The target was cystatin-1 from Ornithodoros moubata: QRGFVGGWSQVDPKIRPDLLELAHFAVASQTAGLEYYHTVLELTKASQQVVAGVNYKLTLKVAPSKCKVSETVYSKELCQPQLNAAPKDCEAQLYVVPWRNTKEVTSFECN

The starting binder was this nanobody, numbered sequentially along its chain: QVQLVESGGGMVQPGGSLRLSCAASGFTFRGSWMSWVRRAPGKGPEWVSVILHGNNEASYADSVEGRFTISRDNAKNTLYLQMNSLKPEDTALYYCARFVISFFKIKIYWGQGTQVTVSS

All structures and changes in binding were computed predictions, with nothing measured in the lab.

## Mutant 1: position 52

Leucine 52 to isoleucine on the binder brought predicted binding down against the running best, then the starting design. In CDR2, Leu52 had rested against the target's Gln48, Val50 and Val54, which isoleucine only grazed. Branching closer to the backbone probably fitted this patch less well.

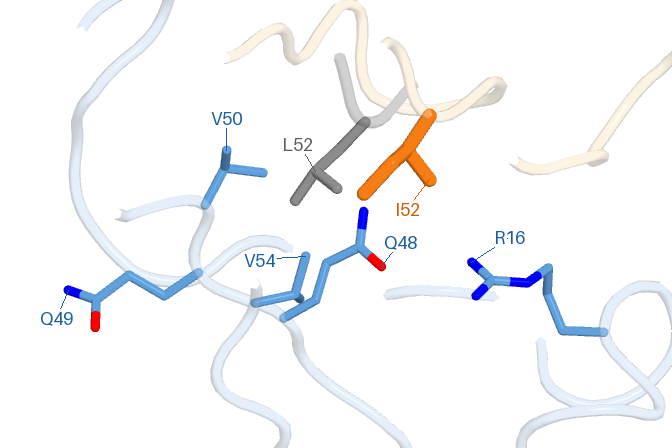
Leucine 52 to isoleucine, with the old side chain gray, the new one orange, and target residues including Gln48, Val50 and Val54 blue. Only one of the repeated predictions is pictured each time, with dashes for its possible hydrogen bonds; the text counts only contacts that most of the models share.

## Mutant 2: positions 33, 52 and 99

The binder bearing tryptophan 33 to leucine, leucine 52 to histidine and phenylalanine 99 to tryptophan fell far short of the running best in the prediction. The original residues, one from each CDR, had together covered a largely nonpolar target surface including Val54, Val96 and Pro98. The mutant could not be placed reliably, so its contacts offered no explanation.

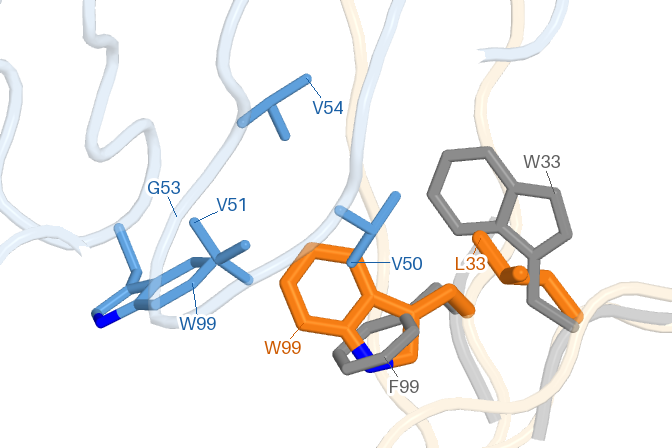
Tryptophan 33 to leucine and phenylalanine 99 to tryptophan near target Val54 and Trp99, with the old binder laid onto the new pose.

## Mutant 3: position 106

With isoleucine 106 to aspartate present, the binder's modelled hold loosened. In CDR3, Ile106 had touched the target's Pro98, Asn101 and Lys103. Aspartate formed a salt bridge with that lysine but lost Asn101, and the binder shifted, breaking backbone hydrogen bonds from its Ile101 and Phe103. The charge pair apparently did not repay those losses.

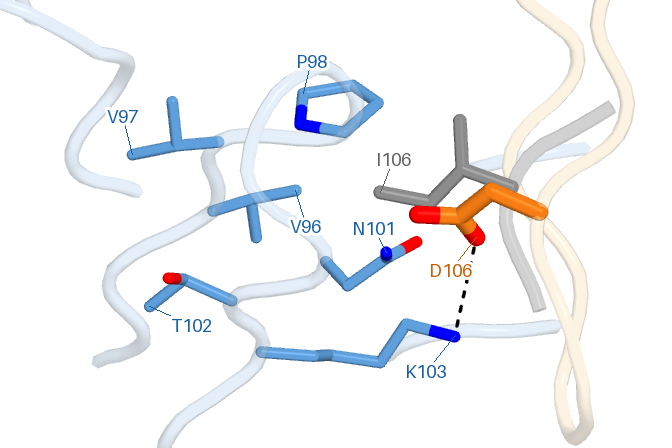
Isoleucine 106 to aspartate beside target Pro98, Asn101 and Lys103.

## Mutant 4: position 53

Following histidine 53 to serine, the binder was predicted to bind more tightly and became the running best. Serine kept this CDR2 position's hydrogen bond to target Gln48 and gave up contact with target Val11. A smaller side chain may have been easier to accommodate, but no new contact explained the gain.

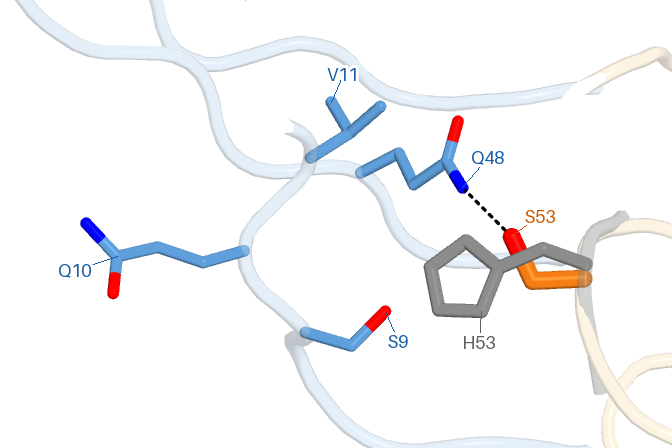
Histidine 53 to serine beside target Val11 and Gln48.

## Mutant 5: positions 53, 99 and 104

When the binder carried serine 53 to proline, phenylalanine 99 to tyrosine and phenylalanine 104 to aspartate, its predicted affinity rose, and all three edits were carried forward. Pro53 leaned on target Arg16, while the binder's Asn55 and Glu57 took over hydrogen bonding to target Gln48. Tyr99 kept target Pro98 and also reached target Trp99, both good partners for an aromatic ring. Asp104, like the phenylalanine before it, only brushed target Lys103. No edit could be credited alone.

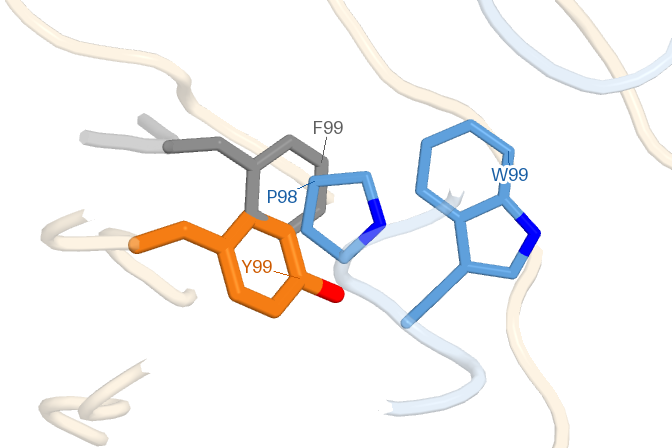
Phenylalanine 99 to tyrosine beside target Pro98 and Trp99.

## Mutant 6: positions 57, 106 and 108

Glutamate 57 to threonine, isoleucine 106 to aspartate and isoleucine 108 to threonine sent computed binding up, giving a new running best. Thr57 in CDR2 stayed against target Val50 but lost glutamate's hydrogen bonds to target Ser9 and Gln48. Asp106 again paired with target Lys103, and position 108 had no lasting contact before or after. Elsewhere, binder Trp33 gained target Val96 and Trp99. Since Asp106 alone had been unfavorable in mutant 3, its effect probably depended on the surrounding sequence, or its companion edits outweighed it.

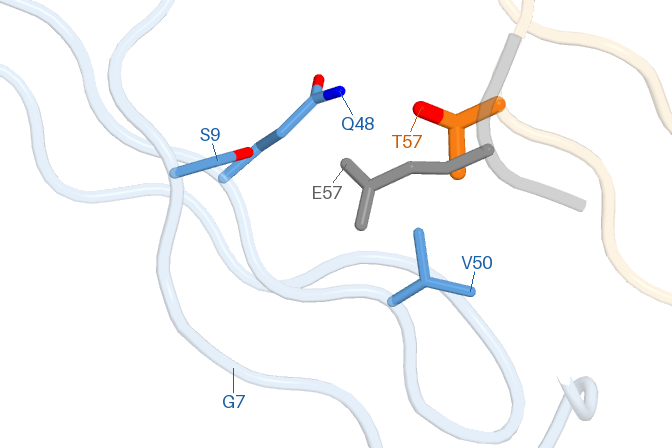
Glutamate 57 to threonine beside target Ser9, Gln48 and Val50.

## Mutant 7: positions 53, 101 and 102

The binder bearing proline 53 to glutamate, isoleucine 101 to asparagine and serine 102 to tyrosine was predicted to underperform the running best by a wide margin. In CDR3, Ile101 had lain against target Asp18 and Leu22, and Ser102 had made a backbone hydrogen bond to target Lys103. Losing nonpolar surface and adding bulk may have disturbed this loop, though no dependable structure emerged to show it.

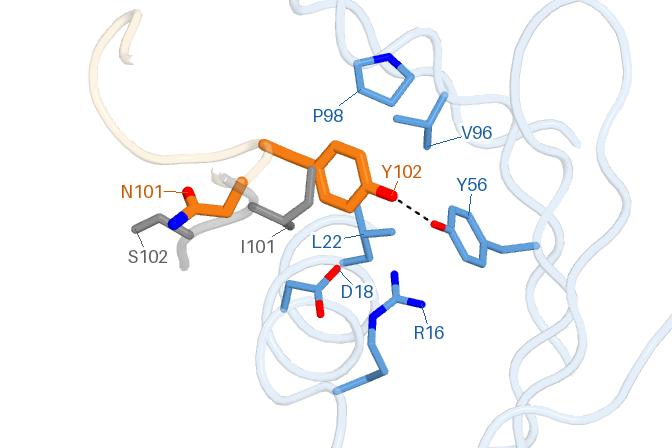
Serine 102 to tyrosine and isoleucine 101 to asparagine near target Asp18 and Leu22, with the old binder superposed on the new pose.

## Mutant 8: positions 99, 102 and 104

With tyrosine 99 to glutamate, serine 102 to glycine and aspartate 104 to glutamate present, the predicted hold loosened greatly. Glu99 scarcely reached target Pro98 and Trp99, suggesting that a carboxylate was a poor substitute for a ring there. Gly102 kept its backbone hydrogen bond to target Lys103, but Glu104 did not, and binder Phe103 lost target Glu21.

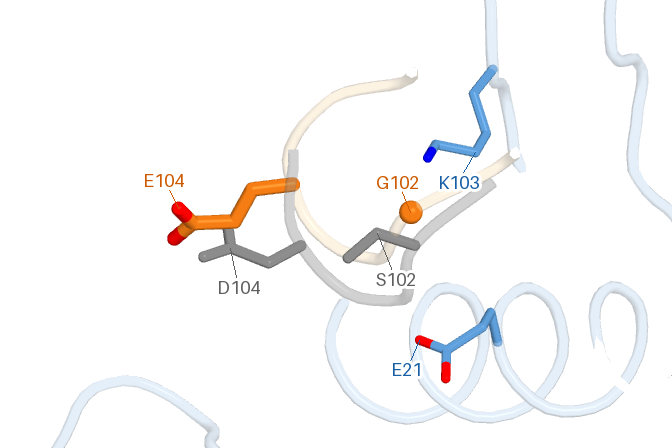
Serine 102 to glycine and aspartate 104 to glutamate beside target Glu21 and Lys103.

## Mutant 9: positions 33, 102 and 103

Following tryptophan 33 to leucine, serine 102 to glycine and phenylalanine 103 to leucine, the binder was expected to bind far less tightly than the running best. Trp33 had hydrogen bonded to target Asp18 and spanned the target's Val54, Tyr56, Val96, Pro98 and Trp99. Phe103 had sat between a target helix and the loop around Tyr74. Leucines probably could not replace both rings, although the mutant's placement was too uncertain to tell.

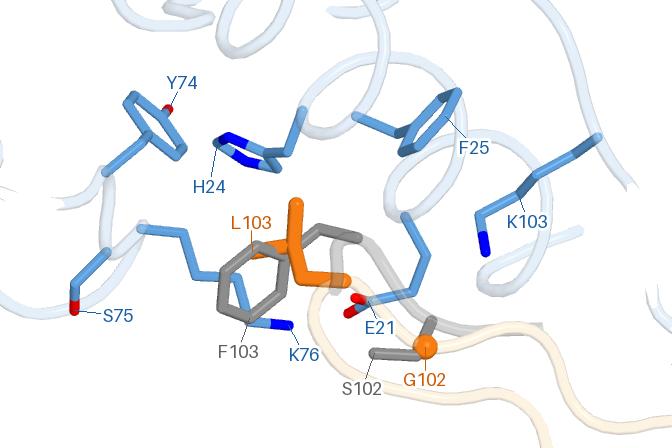
Phenylalanine 103 to leucine and serine 102 to glycine near target Glu21, His24, Tyr74 and Lys103.

## Mutant 10: positions 53, 59 and 106

When the binder carried proline 53 to tryptophan, serine 59 to tryptophan and aspartate 106 to lysine, its computed affinity fell steeply. No trustworthy arrangement of the complex resulted. Lys106 could not keep the salt bridge to target Lys103 and may have repelled it, while the tryptophans may have crowded CDR2 near target Arg16 and Val50.

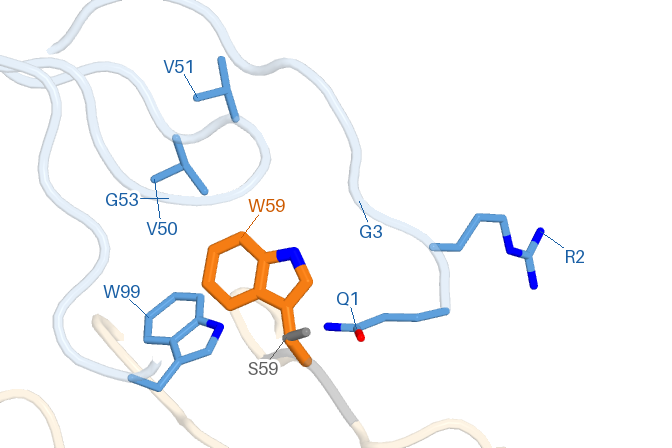
Serine 59 to tryptophan near target Val50, Val51 and Trp99, with the old binder overlaid on the new pose.

## Mutant 11: positions 99, 101 and 106

Tyrosine 99 to tryptophan, isoleucine 101 to methionine and aspartate 106 to tryptophan took predicted binding far below the running best. The binder's Trp99 retained tyrosine's partners, and Met101 traded target Asp18 for Lys103. Trp106 gave up the salt bridge but reached target Val96, Pro98, Asn101 and Thr102. Despite those additions, binder Trp33 and Phe103 both lost contacts, so the bulkier CDR3 may have unsettled the fit.

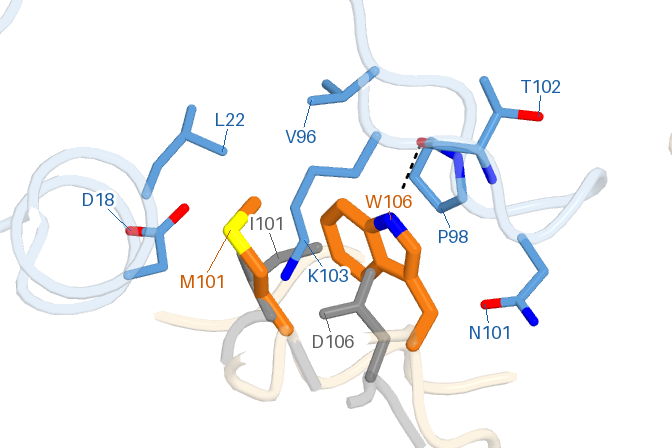
Aspartate 106 to tryptophan and isoleucine 101 to methionine beside target Leu22, Pro98, Asn101 and Lys103.

## Mutant 12: positions 31, 102 and 103

The binder bearing glycine 31 to aspartate, serine 102 to glycine and phenylalanine 103 to leucine underperformed the running best in the prediction. Asp31 in CDR1 newly touched target Pro17, and Gly102 kept its backbone hydrogen bond. Leu103 gained target Phe25 but no longer packed against target Glu21 or Ser75, perhaps filling the site less well. Mutant 9 shared the latter two edits and fell further, which suggested that losing Trp33 had mattered there.

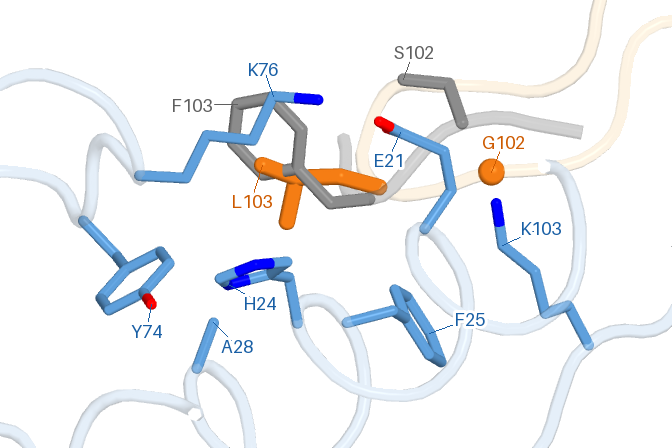
Phenylalanine 103 to leucine and serine 102 to glycine beside target His24, Phe25, Tyr74 and Lys103.

## Mutant 13: positions 33, 59 and 102

With tryptophan 33 to tyrosine, serine 59 to threonine and serine 102 to leucine present, the modelled hold loosened. Tyr33 hydrogen bonded to target Asp18 and Tyr56 but lost target Val54, Val96 and Trp99. Thr59 settled against target Val50, and Leu102 preserved the backbone bond to target Lys103. The smaller ring at position 33 was a plausible cause, though it was not tested alone.

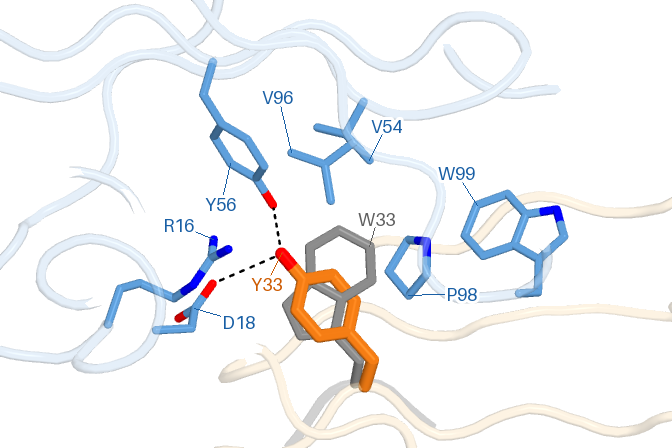
Tryptophan 33 to tyrosine among target Asp18, Val54, Tyr56 and Pro98.

## Mutant 14: position 57

Following threonine 57 to proline, the binder was predicted to bind about as tightly as the running best, and the edit was not kept. Both residues rested on target Val50, so threonine's hydroxyl appeared dispensable.

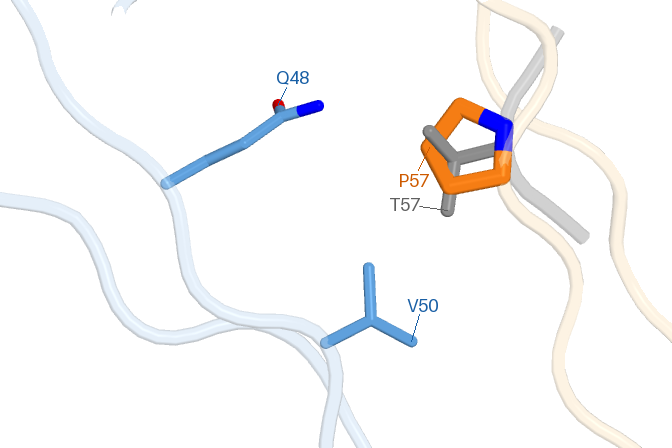
Threonine 57 to proline beside target Gln48 and Val50.

## What the predictions favored

Mutant 6 was the overall best, with predicted binding far better than that of the starting design: QVQLVESGGGMVQPGGSLRLSCAASGFTFRGSWMSWVRRAPGKGPEWVSVILPGNNTASYADSVEGRFTISRDNAKNTLYLQMNSLKPEDTALYYCARYVISFDKDKTYWGQGTQVTVSS

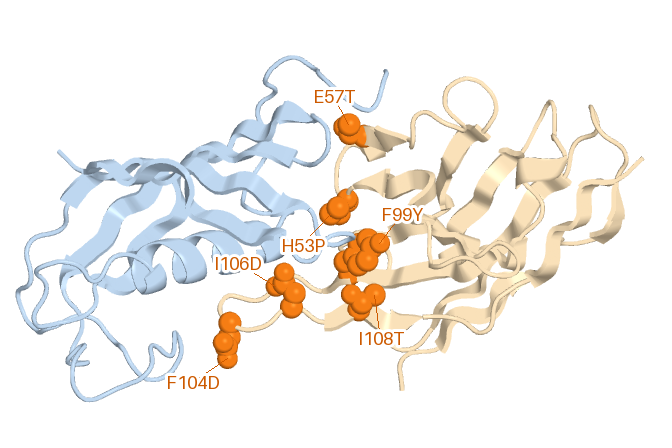
The final complex, with the target pale blue, the binder pale orange and the side chains that differ from the start as orange spheres.

The predictions favored a binder that covered the target's nonpolar surface around Val54, Pro98 and Trp99. That meant tryptophan at position 33, leucine rather than isoleucine at 52 and an aromatic ring such as tyrosine at 99, supported by the binder's unedited Trp47 and Val50. Along the target helix, they favored nonpolar Ile101 and aromatic Phe103.

Around this core, compact residues suited binder positions 53 and 57. Target Lys103 was best met by backbone hydrogen bonds from Ser102 and Asp104 and a salt bridge from Asp106, although that last residue was favored only alongside other edits. The changes to avoid, judged mostly from combined edits, were shrinking the binder's rings at 33 and 103, putting a charge at 99 or a polar residue at 101, placing a positive charge at 106, and adding several bulky side chains to CDR2 or CDR3.